Fitting a nanobody to the helices of a PepSY domain-containing protein

A helical protein surface poses an awkward chemical problem. Its hydrophobic side chains lie among charged ones, and a binder has to cover the former without burying the latter unpaired. The target here, a PepSY domain-containing protein from Actinomycetota, presents just such a mixture: leucine, valine, proline and methionine alongside lysine and aspartate.

The target sequence is: MDEDHIREHAEKHGKATVAGDLKTAGSDLTPEAVDQAPEVMKAMPRELTGSEVTRVEKDGDAYVAIIEYSGDGAETKVASKWEEREGRHRIVDLRVL

The starting binder, a 112-residue nanobody, is: EVQLVESGGGLVQAGGSLRLSCVASGINVDLDFMAWYRQPPGNERDWVATIIVDLPYVADSVKGRFTVSRDNAKNTLYLQMNSLEPEDTATYYCWDFINDIWGQGTLVTVSS

Backbone model:
């Protein structure tokens, strides 16, 4: 697992979220992250216009990607923690910053 | 607005089986992001199982005994519970975690 692949996947996740493609975005979640999803969705702008992965940092065997969502004249930063699960990168924790 | 109604709970002897149903109704029903939680008497809600699109997950404590599934044509989420133990006694809730909607719960009592 490397930083470039995590950045690319996190970018696709953010774009899917902005496009309203929740099946694609939600498929990146694990049960561990599910509890955070309602609070994250409530904290985001109601109409998203863009997303940007602003930072990717290694955290042990995982990576944390900071995704900045914009819309309605506001911005919300979400820390997403990614781990490899069965050959795929999956989100195991979400936090609003 | 989605509404969730659980059913199928009841009294069962240890070693028995039950199948819980959670019927979803309302505008724009989508069962791609659903979970089962349970609340034992006097305790907090505990995670039991989750389905994310077509990928099922179950808690370690029920792995090999419980199976989560859904039938999109019937707008119904299922929890198949086998080899039930007294520790499985709880009120079981289904949860649409994208819309943050909970059902009212169905009581399962497992007797020795």
């Amino acid at each position: 697992m490397d930083e470039d692949h995590i950045r690319e996947h996190a970018e696709k996740h953010g774009k899917a979220t902005v496009a309203g493609d929740l099946k694609t975005a939600g498929s990146d979640l694990t049960p561990e992250a599910v509890d955070q999803a309602p609070e994250v969705m409530k904290a985001m702008p109601r109409e998203l216009t863009g997303s940007e992965v602003t930072r990717v940092e290694k955290d042990g065997d995982a990576y944390v990607a900071i995704i900045e969502y914009s819309g309605d004249g506001a911005e919300t930063k979400v820390a997403s923690k990614w781990e490899e699960r069965e050959g795929r990168h999956r989100i195991v924790d979400l936090r609003v910053l | 607005e989605v509404q969730l109604v659980e059913s199928g709970g009841g009294l069962v002897q240890a070693g028995g089986s039950l199948r819980l149903s959670c019927v979803a109704s309302g505008i724009n029903v989508d069962l791609d992001f659903m979970a089962w939680y349970r609340q034992p008497p006097g305790n907090e809600r505990d995670w039991v199982a989750t389905i994310i699109v077509d990928l099922p997950y179950v808690a370690d404590s029920v792995k090999g005994r419980f199976t989560v599934s859904r039938d999109n044509a019937k707008n119904t989420l299922y929890l198949q519970m086998n080899s039930l133990e007294p520790e499985d006694t709880a009120t079981y809730y289904c949860w649409d975690f994208i819309n943050d909607i909970w059902g009212q719960g169905t009581l399962v009592t497992v007797s020795s």

Numbering runs sequentially along each chain, without an antibody scheme. Every structure and every effect on binding described here comes from computation, with no experiment behind it.

In the starting model, the binder's Trp47, Thr50 and Tyr57 gather around the target's Pro31, while its Trp95 and Phe97 cover the target's Val34. Salt bridges join binder Asp32 to target Lys23 and binder Asp100 to target Lys42. Each mutant is built on the working design, the best so far, and compared with it.

The first mutant, V58Y, replaces a CDR2 valine that has no steady contact with the target. Binding is expected to decrease. The model cannot place this mutant reliably, and since the valine lies clear of the interface, contacts offer no explanation.

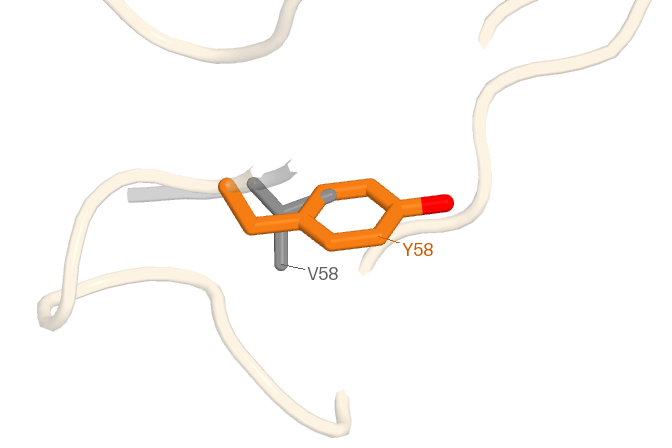
V58Y laid onto the earlier pose, with the old side chain gray and the new one orange; target residues, blue in these close-ups, are too distant to appear. Only one of the repeated predictions is pictured each time, with dashes for its possible hydrogen bonds; the description keeps to bonds found in a majority of the models.

F97M changes the CDR3 phenylalanine that rests against the target's Val34. The prediction marks it as affinity-reducing. No dependable pose emerges, so it is unclear what the flexible methionine does in place of the ring.

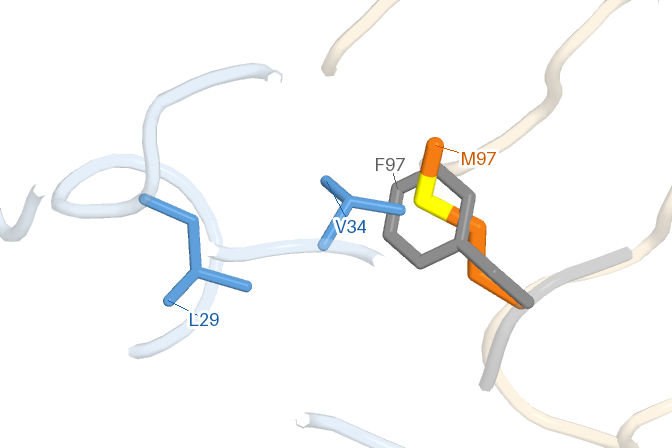
F97M laid onto the earlier pose, beside target Leu29 and Val34.

D32G removes the CDR1 aspartate that lies against the target's Lys23 and pairs with its charge. The modelled binder holds the target less firmly. Its placement becomes uncertain, plausibly because glycine both gives up the salt bridge and loosens the loop.

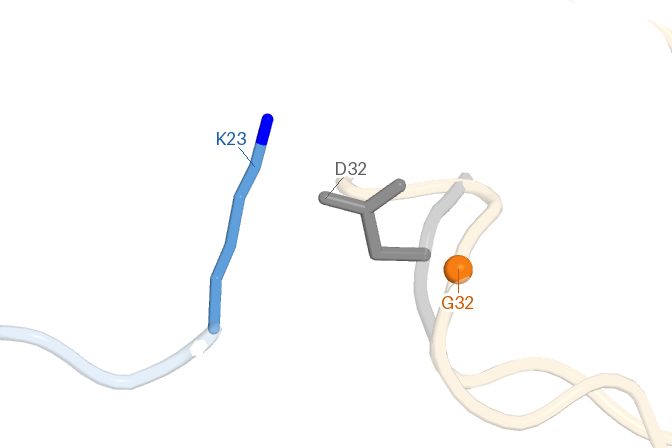
D32G laid onto the earlier pose, beside target Lys23.

I52L alters a CDR2 isoleucine touching the target's loop residues Leu29 and Thr30. It is predicted to weaken binding, and no trustworthy pose results. The two side chains are isomers, so the position of the branch may matter more than bulk.

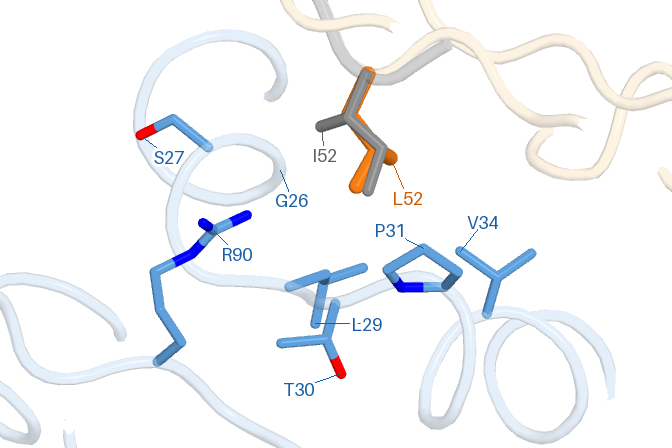
I52L with nearby target residues, including Leu29, Thr30 and Pro31.

Next comes V29A, trimming a CDR1 valine with no lasting target contact. The predicted call is enhanced binding, and this becomes the working design. Alanine makes no steady contact either, so any benefit is probably indirect, perhaps through the loop's shape.

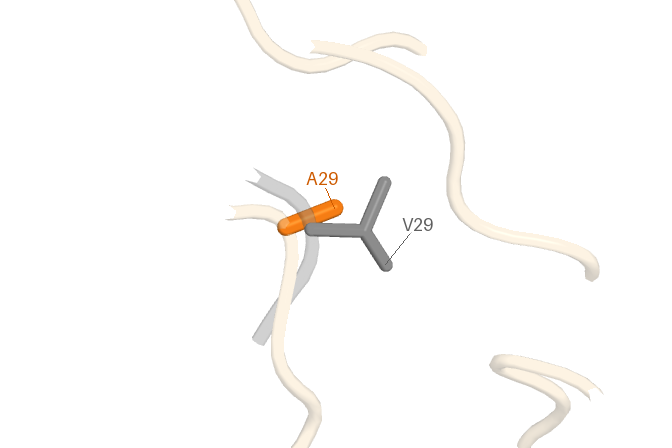
V29A, with no target residue close enough to be drawn.

Y57W enlarges the CDR2 tyrosine that sits against the target's Pro31. The computed outcome is a large loss of binding. The complex no longer settles into a clear arrangement, suggesting that the wider indole fits poorly where a single ring meets the proline.

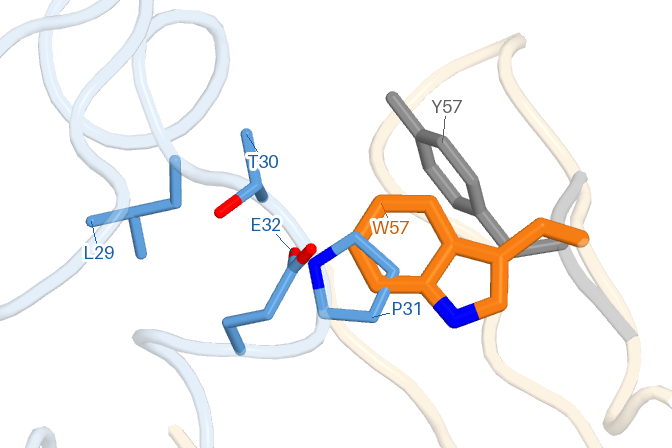
Y57W laid onto the earlier pose, near target Leu29, Thr30, Pro31 and Glu32.

A triple mutant combines Y57W, F97W and D100W. The original residues touch the target's Pro31, Val34 and Pro38 respectively, and Asp100 also pairs with its Lys42. Binding is expected to fall sharply, and the pose is unresolved. Crowding and the loss of a charge pair could contribute, but Y57W alone already fares very poorly, so the other two cannot be judged.

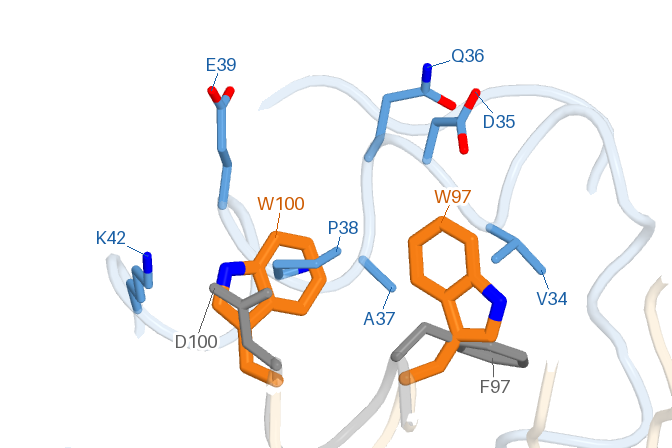
F97W and D100W laid onto the earlier pose, near target Val34, Pro38 and Lys42.

I98L changes a CDR3 isoleucine that only grazes the target's Leu22 and Met41. The model rates it as affinity-reducing. Yet the leucine settles against Leu22, and the binder's Phe33 gains contact with target Lys23. These added contacts do not account for the decline.

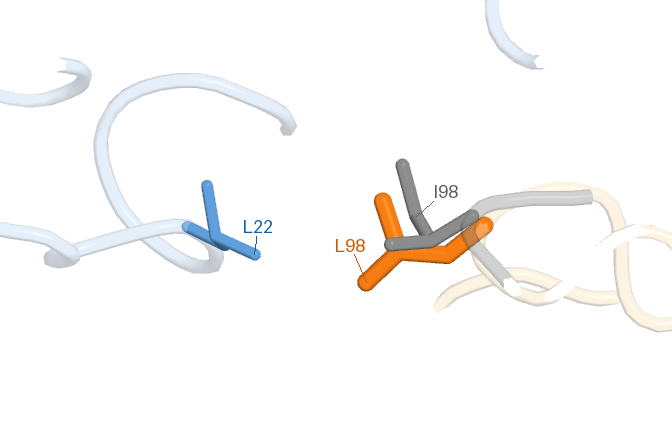
I98L beside target Leu22.

F97G strips away the CDR3 ring that covers the target's Val34. The binder is predicted to hold the target more firmly, and the substitution joins V29A in the working design. Glycine merely brushes target Met41, but the whole pose shifts. The binder's Trp47 gains the target's Val34 and Asp35, and its Thr50 also reaches Val34. Meanwhile, binder Asp32 loses its salt bridge to Lys23, and binder Phe33 leaves target Leu22 and Gly26. Removing the ring probably lets the nanobody seat itself differently, with other residues taking over Val34.

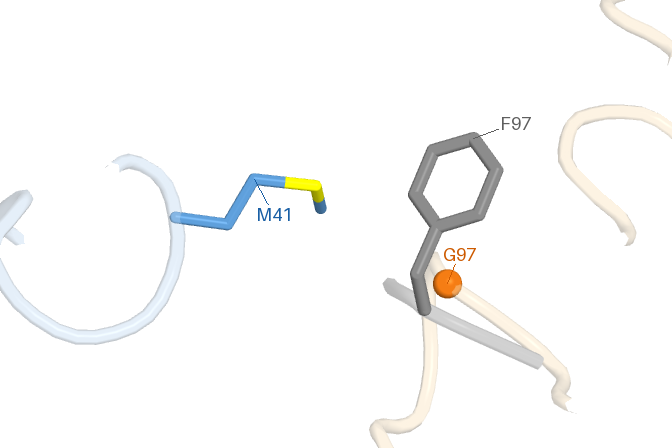
F97G near target Met41, with the old binder laid onto the new pose.

The next mutant carries D32N, L55W and V58Y. In the shifted pose, Asp32 and Val58 only skim the target's Leu22 and Pro31 respectively, while CDR2's Leu55 nestles against its Lys23, Gly26 and Ser27. Binding is predicted to weaken greatly, and the model finds no convincing placement. Tryptophan may be too large for the leucine's spot, though the three effects cannot be separated.

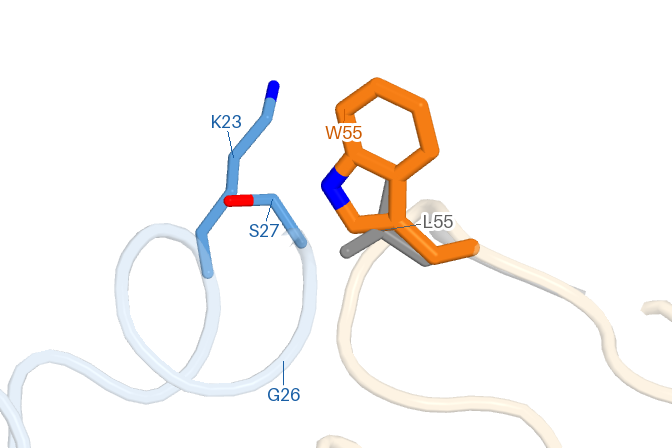
L55W laid onto the earlier pose, beside target Lys23, Gly26 and Ser27.

V58Y now returns alone, with the valine at the fringe of the target's Pro31. The predicted call is essentially no change in binding, and the working design stays as it is. Tyrosine makes the same glancing contact, so its extra bulk seems to go unused.

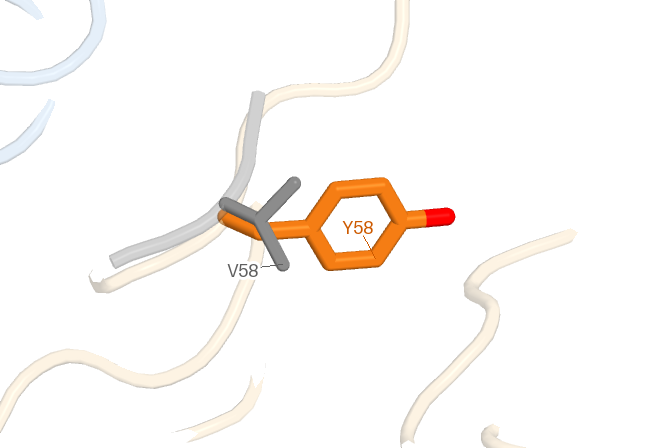
V58Y, with no target residue within drawing distance.

D32W, L55G and Y57W are tried together. Asp32 has only its faint contact with target Leu22, and Leu55 covers target Lys23, Gly26 and Ser27. Tyr57 now hydrogen-bonds to the backbone of the target's Gly26 and lies along its Leu29, Thr30, Pro31 and Val34. The computed outcome is a steep loss of binding, with no reliable pose. Losing both the leucine's packing and the tyrosine's hydroxyl is a plausible cause, though no single substitution is isolated.

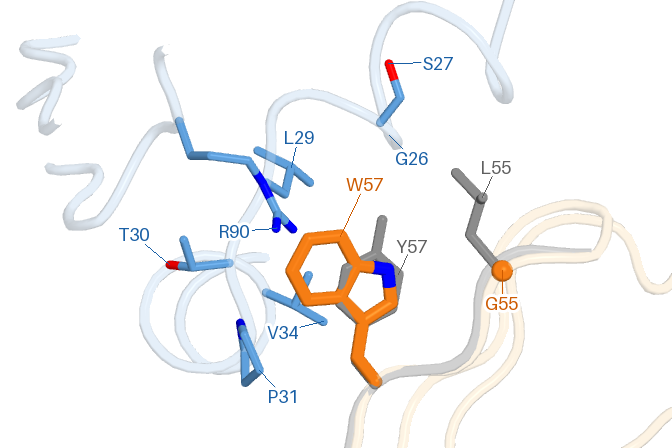
Y57W and L55G laid onto the earlier pose, near target Gly26, Ser27, Pro31 and Val34.

G97I puts a side chain back where glycine just brushes the target's Met41. Binding is expected to drop steeply. Isoleucine reaches target Val34 and Pro38, while the binder's Trp47 loses Val34. An isoleucine may be too much for this position to hold in the shifted pose, despite the contacts it adds.

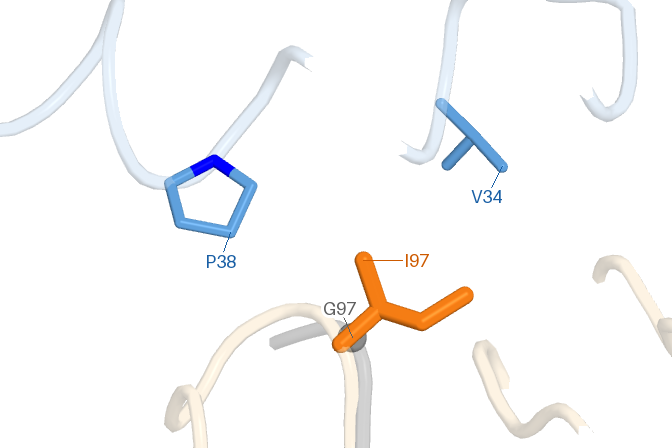
G97I near target Val34 and Pro38, with the old binder laid onto the new pose.

F33W enlarges a CDR1 ring that now rests on the target's Ala37 and Met41. It is predicted to enhance affinity and is carried into the working design. Tryptophan keeps Ala37 and trades Met41 for Leu22, while binder Ile52 loses target Gly26. The indole probably suits this hydrophobic patch because it can span residues from separate helical stretches.

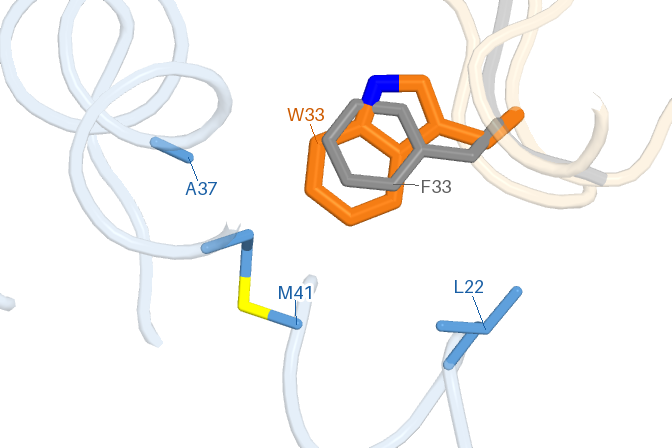
F33W among target Leu22, Ala37 and Met41.

V58Y is tried on this new background, where the valine still only skirts the target's Pro31. The modelled binder holds the target less firmly. Tyrosine adds no real contact, and binder Trp47 loses target Val34, hinting at a disturbance nearby with nothing gained in return.

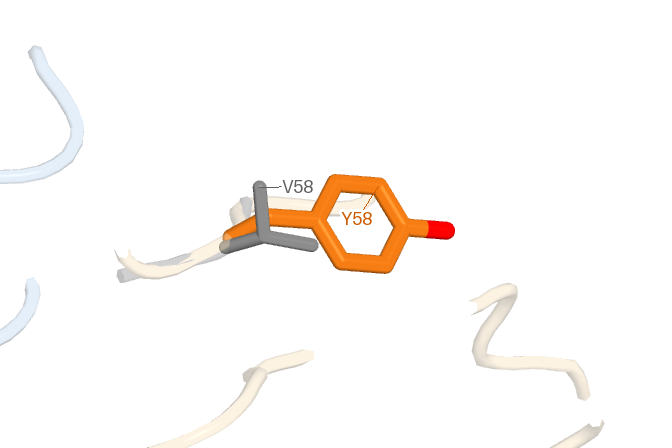
V58Y on the Trp33 background, with no target residue near enough to show.

Another mutant combines D30N in CDR1 with G97V and I98L in CDR3. Asp30 and Gly97 have no steady target contact, and Ile98 lightly touches the target's Leu22. The trio is predicted to strengthen binding, and all three enter the working design. Asn30 stays clear of the target, Val97 meets its Pro38, and Leu98 meets its Met41. Binder Trp33 exchanges Leu22 for Pro38, and binder Trp47 loses Val34, so that loss need not be decisive. Valine may be small enough to fit where isoleucine does not. Still, no one substitution can take the credit, and I98L alone fares worse in the earlier pose.

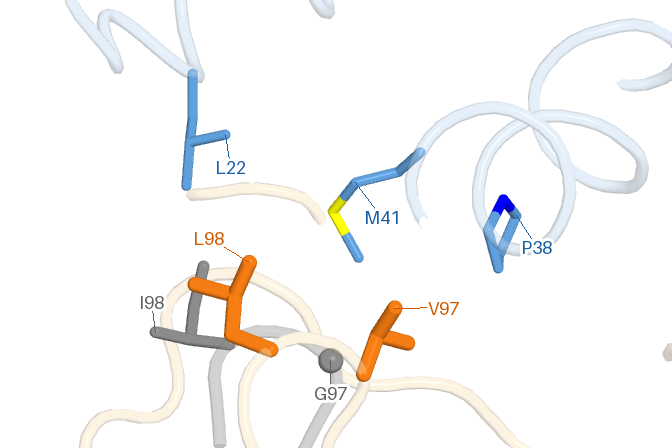
I98L and G97V near target Leu22, Pro38 and Met41.

L55F swaps in a ring for the CDR2 leucine lying against the target's Lys23, Gly26 and Ser27. The predicted call is much weaker binding. Phenylalanine keeps Lys23 and Ser27 but loses Gly26, and a new hydrogen bond from binder Tyr37 to target Asp35 does not make up the difference. A rigid ring probably cannot follow the shallow hollow at the glycine as leucine does.

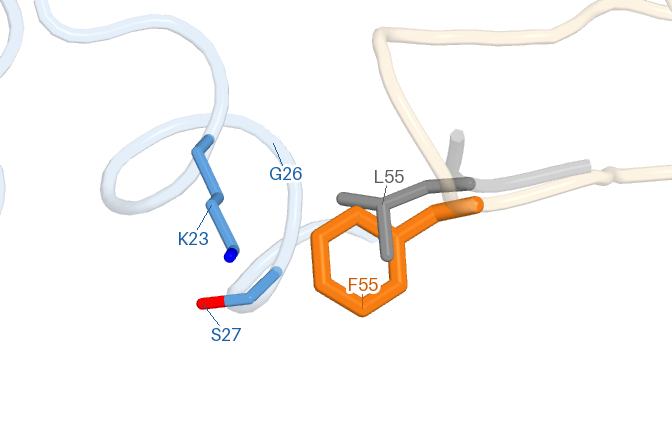
L55F beside target Lys23, Gly26 and Ser27.

The best design overall therefore differs from the start by V29A, D30N, F33W, F97V and I98L. It is predicted to bind far better, and its interface is modelled with confidence.

Its sequence is: EVQLVESGGGLVQAGGSLRLSCVASGINANLDWMAWYRQPPGNERDWVATIIVDLPYVADSVKGRFTVSRDNAKNTLYLQMNSLEPEDTATYYCWDVLNDIWGQGTLVTVSS

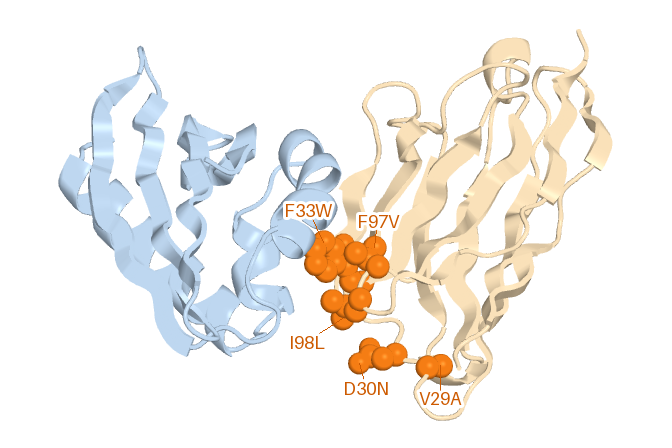
The final complex, with the target pale blue, the binder pale orange and the side chains that differ from the start as orange spheres.

The predictions favor a binder that covers the target's hydrophobic helical surface with carefully sized side chains. Around the target's Ala37, Pro38 and Met41, that means tryptophan at binder position 33, supported by Trp95, a compact Val97 and Leu98. The binder's Trp47 and Thr50 cover target Pro31, Asp35 and Val34, while its Ile52 and Val53 meet target Leu22. Near the target's Gly26, the models prefer leucine at position 55 and tyrosine at 57, which supplies a hydrogen bond to the backbone. Acidic side chains answer the flanking lysines, with binder Asp54 pairing with Lys23 and Asp100 with Lys42.

The predictions discourage aromatic rings at binder position 55, tryptophan at 57, and side chains larger than valine at 97, while tyrosine at 58 never helps. Added bulk is favored at position 33, but elsewhere a new contact often accompanies weaker predicted binding, so each substitution has to be judged by how the whole nanobody sits.